# Nanobody swaps against a YdhG-like protein

The target is a YdhG-like domain-containing protein from Gammaproteobacteria.

Target sequence: MDFSTSDKVNDFLSDIQSISSEQFDMVIAIRDIFLKANEELVEGIKYDGLVFNVSNILVGGIYTYKEHISIEFSNGANFIDTDSVLEGSGKKRRHLKIYESDDISQKNIAYFVNQAVNN

Starting nanobody, numbered sequentially along its chain: QVQLVESGGGMVQPGGSLRLSCAASGFLISSYLMSWVRRAPGKGPEWVSTIFKYNGSTSYADSVKGRFTISRDNAKNTLYLQMNSLKPEDTALYYCTAARGNVFRGSTDGYDYWGQGTQVTVSS

Every structure and every verdict on binding here comes from prediction, not measurement.

## CDR2 and CDR3 around target Asp48 and Tyr65

Mutant 1. What happens when the starting nanobody takes F52Y and K53R in CDR2, together with G101L in CDR3?

Result: The swaps are predicted to stabilize the complex greatly, and this mutant becomes the template, the best design so far and the base for further swaps. The starting nanobody cannot be placed reliably on the target. Now its Tyr52 rests against target Tyr47 and Asp48, Arg53 forms a salt bridge and a backbone hydrogen bond with that aspartate, and Leu101 meets target Ile19, Thr64 and Tyr65. The swaps arrive together, so none earns the credit alone.

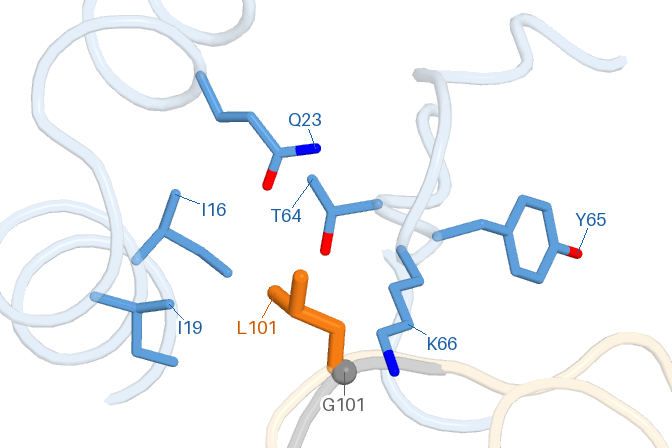
G101L is shown with the old residue gray, the new one orange, and target residues, including Ile19, Thr64 and Tyr65, blue. Each close-up shows one of several predicted models, with close polar atoms joined by dashes; the text counts only contacts that most of the models share.

Mutant 2. How does Y52K in CDR2 affect the template?

Result: By the model, this mutant is far less likely to bind. The ring that lay against target Tyr47 and Asp48 is gone, and no dependable binding arrangement emerges. A positive charge might seem to suit the aspartate, but it apparently cannot replace the broad aromatic surface.

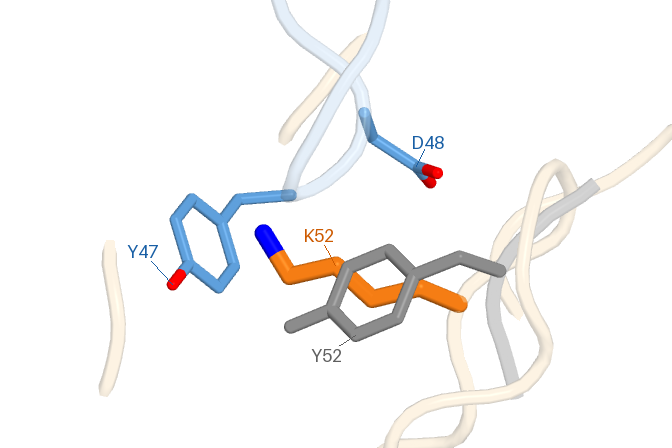
The binder's Y52K swap appears beside target Tyr47 and Asp48.

Mutant 3. What does R53N do at the neighboring position?

Result: The predicted effect is strongly negative, so Arg53 stays. Asparagine is shorter and neutral, unable to reproduce the salt bridge to target Asp48. That loss is a plausible cause, although the mutant's placement is too uncertain to reveal its contacts.

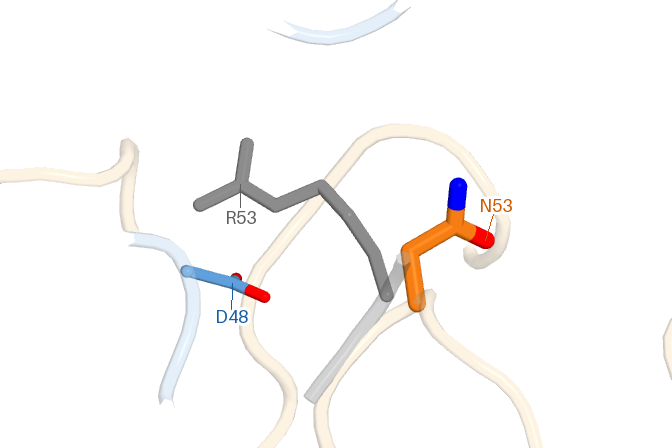
R53N is overlaid on the template's pose, next to target Asp48.

Mutant 4. How does the template respond to a small polar side chain, with Y52S?

Result: Serine is predicted to destabilize the complex severely. It hydrogen-bonds to target Asp48, and binder Leu33 gains contact with the same residue, but the ring's packing against target Tyr47 and Asp48 disappears. Together with the lysine mutant, this suggests that position 52 needs bulk as well as polarity.

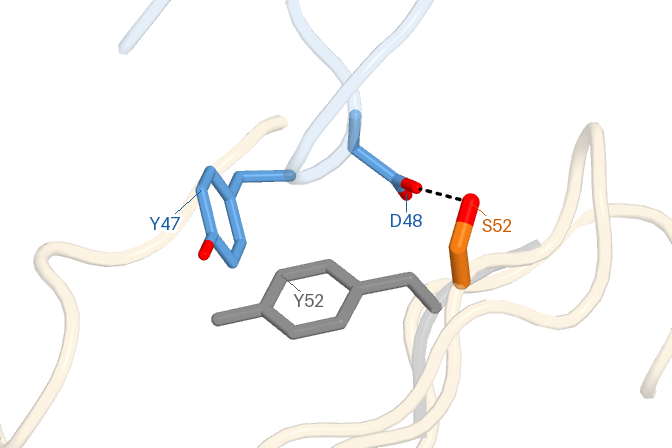
Y52S is drawn with target Tyr47 and Asp48.

Mutant 5. What follows from N102L in CDR3?

Result: The mutant is less likely to bind, by the model. Binder Asn102 hydrogen-bonds to the backbone of target Tyr47 and Asp48, pairs its own backbone with target Thr64, and touches target Tyr65. Leucine keeps the backbone pairing and packs more widely, reaching target Tyr63. Its side chain cannot form hydrogen bonds, however, and the added packing seems inadequate compensation.

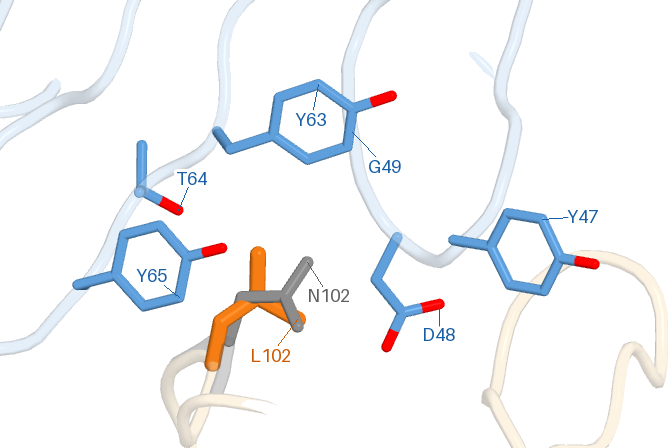
N102L is shown among target Tyr47, Asp48, Tyr63, Thr64 and Tyr65.

## The flanks near target Lys46 and Ile19

Mutant 6. What is the effect of S57E in CDR2?

Result: The predicted effect is positive, and Glu57 joins the template. Serine only grazes target Tyr47, whereas glutamate lies along target Lys46 and Tyr47 and hydrogen-bonds to the latter's backbone. Longer reach with a hydrogen-bond acceptor at the tip probably explains the gain.

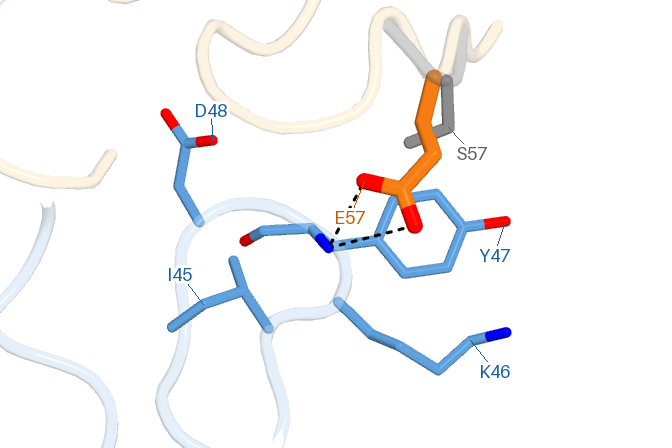
S57E appears alongside target Ile45, Lys46, Tyr47 and Asp48.

Mutant 7. How does an aromatic ring fare in CDR3, with L101F?

Result: This swap is predicted to destabilize the complex. Phenylalanine still touches target Ile19 and Tyr65, but trades target Thr64 for Gln23 and Lys66. Both side chains are hydrophobic, so leucine's shape may simply fit better between the target's helix and strand.

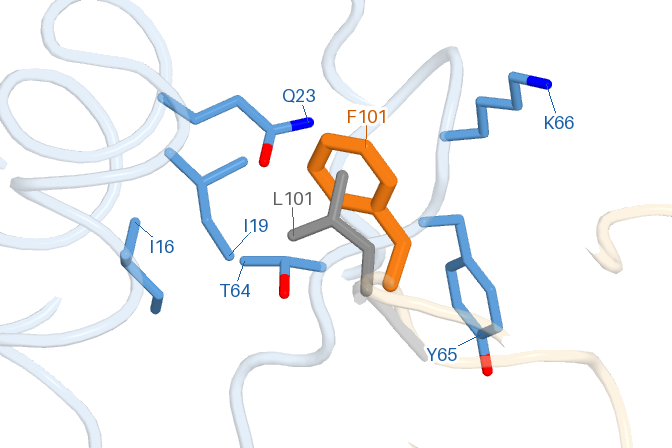
L101F is shown with target Ile19, Gln23, Thr64, Tyr65 and Lys66.

Mutant 8. What does E57Y do in CDR2?

Result: Binding becomes much less likely, by the model. Tyrosine preserves contact with target Lys46 and Tyr47 but lacks glutamate's hydrogen bond to the backbone. Elsewhere, binder Leu101 loses touch with target Thr64, hinting that the bulky ring also shifts how the nanobody sits.

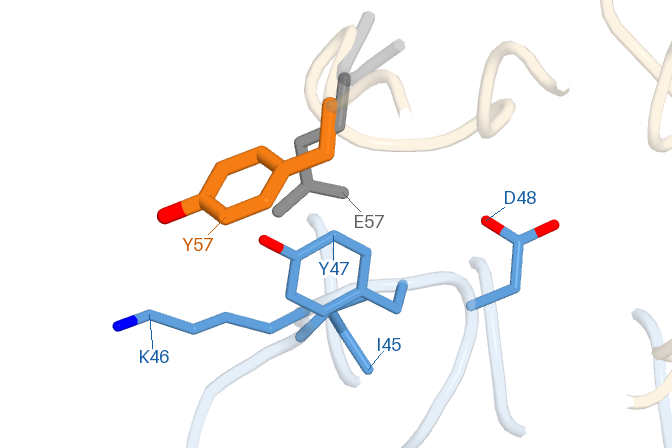
E57Y is drawn beside target Lys46, Tyr47 and Asp48.

Mutant 9. What happens when E57D in CDR2 is combined with L101Y and N102P in CDR3?

Result: The predicted effect is large and negative. Binder Asp57 keeps the hydrogen bond to target Tyr47 but no longer reaches Lys46. Binder Tyr101 holds target Ile19 while exchanging Thr64 and Tyr65 for Lys66. Proline makes none of asparagine's hydrogen bonds, and the salt bridge from binder Asp112 to target Lys66 also breaks. This mutant alone cannot apportion the blame.

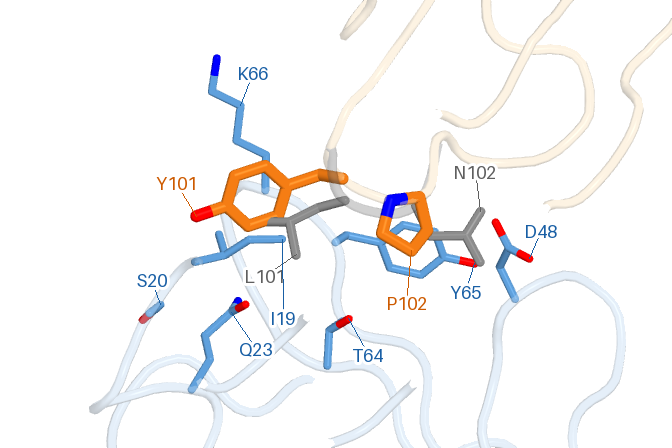
L101Y and N102P appear with target Ile19, Asp48, Thr64, Tyr65 and Lys66.

Mutant 10. How does N55R in CDR2 change the prediction?

Result: Arginine is predicted to destabilize the complex greatly. Binder Asn55 hydrogen-bonds to target Lys8 and the backbone of target Ile45, while the mutant has no trustworthy placement. A long, positive side chain could crowd this spot and repel the lysine.

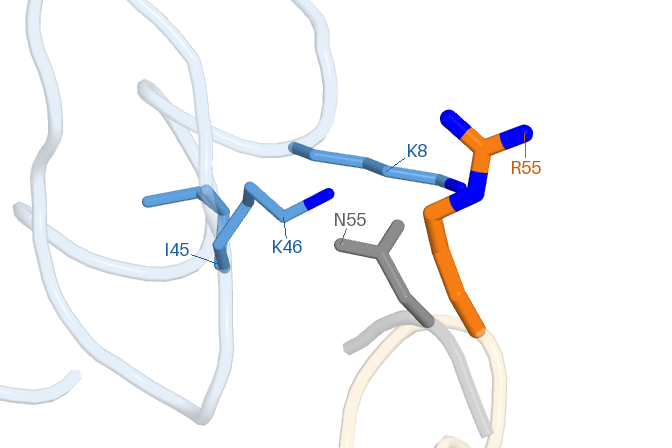
N55R is superimposed on the template's pose near target Lys8, Ile45 and Lys46.

## CDR3 along the target's Tyr63 to Tyr65 strand

Mutant 11. What comes of placing a long hydrogen-bond donor in CDR3, with N102R?

Result: The predicted effect is negative. Arginine retains the bonds to the backbone of target Tyr47 and Thr64 and adds one to target Tyr65. It loses the bond to target Asp48, though, and binder Leu101 slips off target Thor64. The compact geometry of asparagine seems to matter.

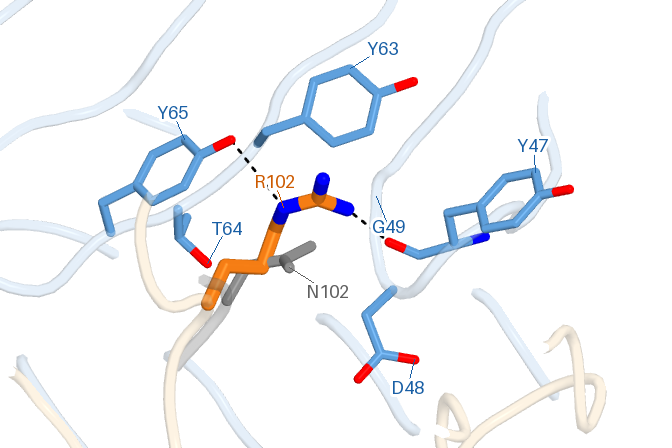
N102R is shown near target Tyr47, Asp48, Tyr63, Thor64 and Tyr65.

Mutant 12. What does F104P do farther along CDR3?

Result: By the model, the mutant is more likely to bind, and it becomes the template. Phenylalanine and proline both rest against target Tyr65, so the contacts do not explain the difference. Proline may help by stiffening the loop.

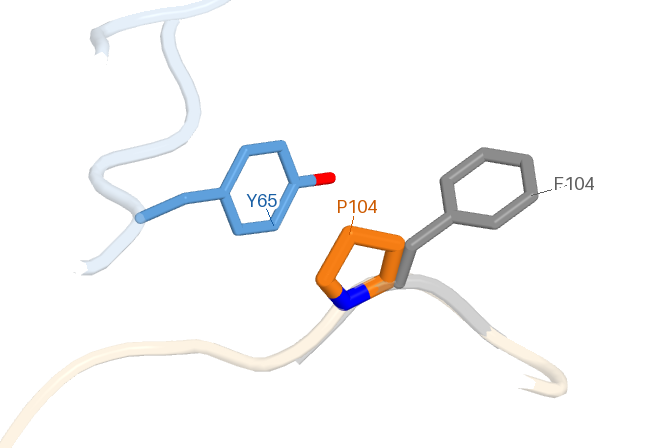
F104P is drawn next to target Tyr65.

Mutant 13. How does a polar ring fare in CDR3, with N102H?

Result: Histidine is predicted to destabilize the complex. It contacts target Tyr63 and Tyr65 and maintains the backbone pairing with Thr64. Like leucine, it misses asparagine's hydrogen bonds to target Tyr47 and Asp48, which probably accounts for the decline.

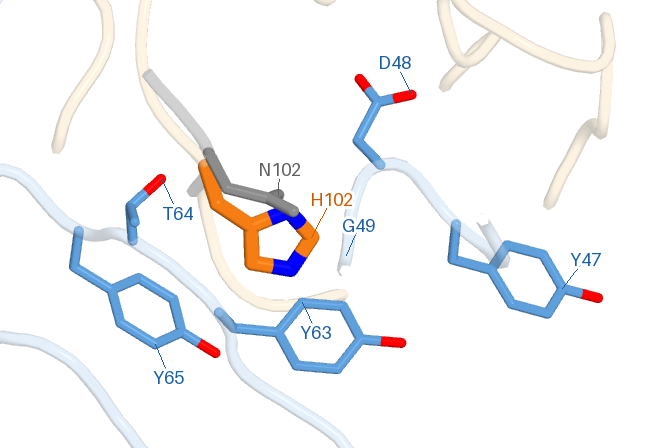
N102H appears among target Tyr47, Asp48, Tyr63, Thor64 and Tyr65.

## The binder loops surrounding target Asp48

Mutant 14. What is the joint effect of Y54R in CDR2 with L101I and N102D in CDR3?

Result: The combination is far less likely to bind, by the model. Binder Arg54 replaces tyrosine's hydrogen bond to target Asp15 with a salt bridge, but loses contact with Asp11. Binder Ile101 trades target Thr64 for Lys66. Binder Asp102 gives up asparagine's hydrogen bonds and brings a negative charge close to target Asp48. Repulsion may contribute, but no swap is isolated here.

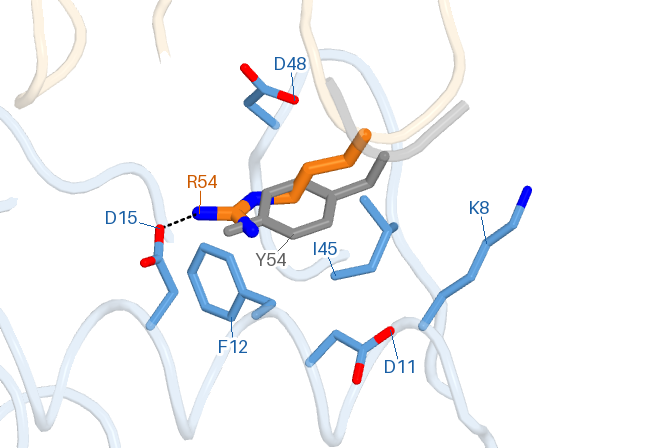
Y54R is shown with target Asp11, Phe12, Asp15, Ile45 and Asp48.

Mutant 15. What does N102P do on its own?

Result: Its predicted effect is strongly negative. Proline touches target Asp48, Thor64 and Tyr65 without hydrogen bonding, and binder Leu101 loses contact with that tyrosine. Lacking a backbone NH, proline cannot donate a bond to the target strand. Leucine, arginine and histidine all keep the Thor64 pairing and cost less, suggesting that this bond matters.

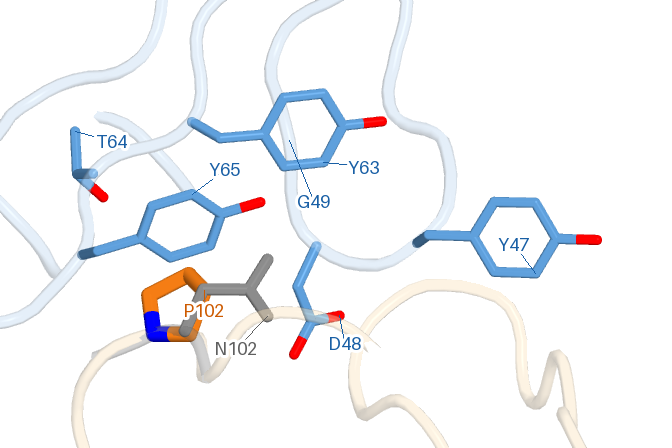
N102P is drawn with target Tyr47, Asp48, Thor64 and Tyr65.

Mutant 16. How does L33N in CDR1 affect the template?

Result: The swap is predicted to destabilize the complex substantially. Leucine only brushes target Asp48, while asparagine hydrogen-bonds to it. Binder Arg53, however, moves its salt bridge from target Asp48 to Asp15, and binder Tyr54 stops packing against Asp15. The new bond appears to displace a more valuable arrangement.

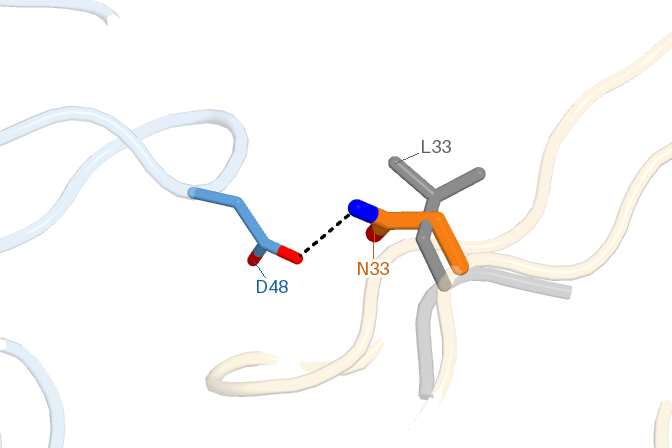
L33N appears beside target Asp48.

## The whole interface

The best design overall is mutant 12, which carries F52Y, K53R, S57E, G101L and F104P. By the model, it is far more likely to bind than the starting nanobody, and its interface is predicted with confidence.

Final sequence: QVQLVESGGGMVQPGGSLRLSCAASGFLISSYLMSWVRRAPGKGPEWVSTIYRYNGETSYADSVKGRFTISRDNAKNTLYLQMNSLKPEDTALYYCTAARLNVPRGSTDGYDYWGQGTQVTVSS

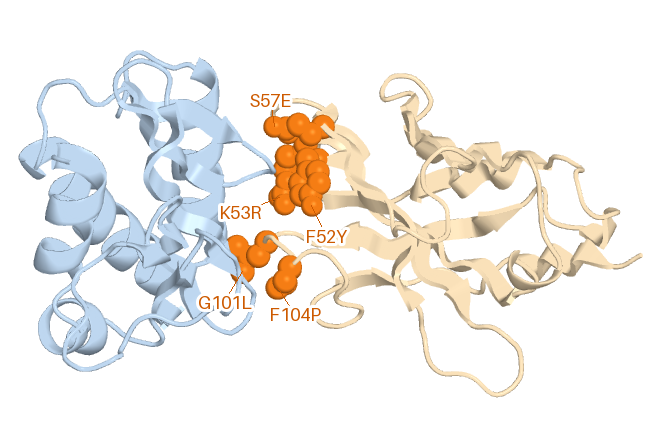
The final complex shows the target in pale blue and the binder in pale orange, with side chains that differ from the start as orange spheres.

The predictions favor a binder that surrounds the target's Tyr47 and Asp48 loop. In CDR2, that means an aromatic Tyr52, a positive Arg53 paired with the aspartate, a compact polar Asn55, and a Glu57 that reaches the loop's backbone. Binder Tyr54 extends the interface to the target helix at Asp11, Phe12 and Asp15, though it is never tested alone.

In CDR3, the predictions favor an aliphatic Leu101 between target Ile19 and the strand, an Asn102 that hydrogen-bonds to both loop and strand, and Pro104 against target Tyr65. Binder Arg100 also touches target Ile19, and binder Asp112 forms a salt bridge with target Lys66.

They disfavor removing the ring at binder position 52, placing rings at 57 or 101, putting arginine at 55, and replacing Asn102, especially with proline. An added hydrogen bond, as at position 33, is also best avoided when it disrupts the existing contacts around target Asp48.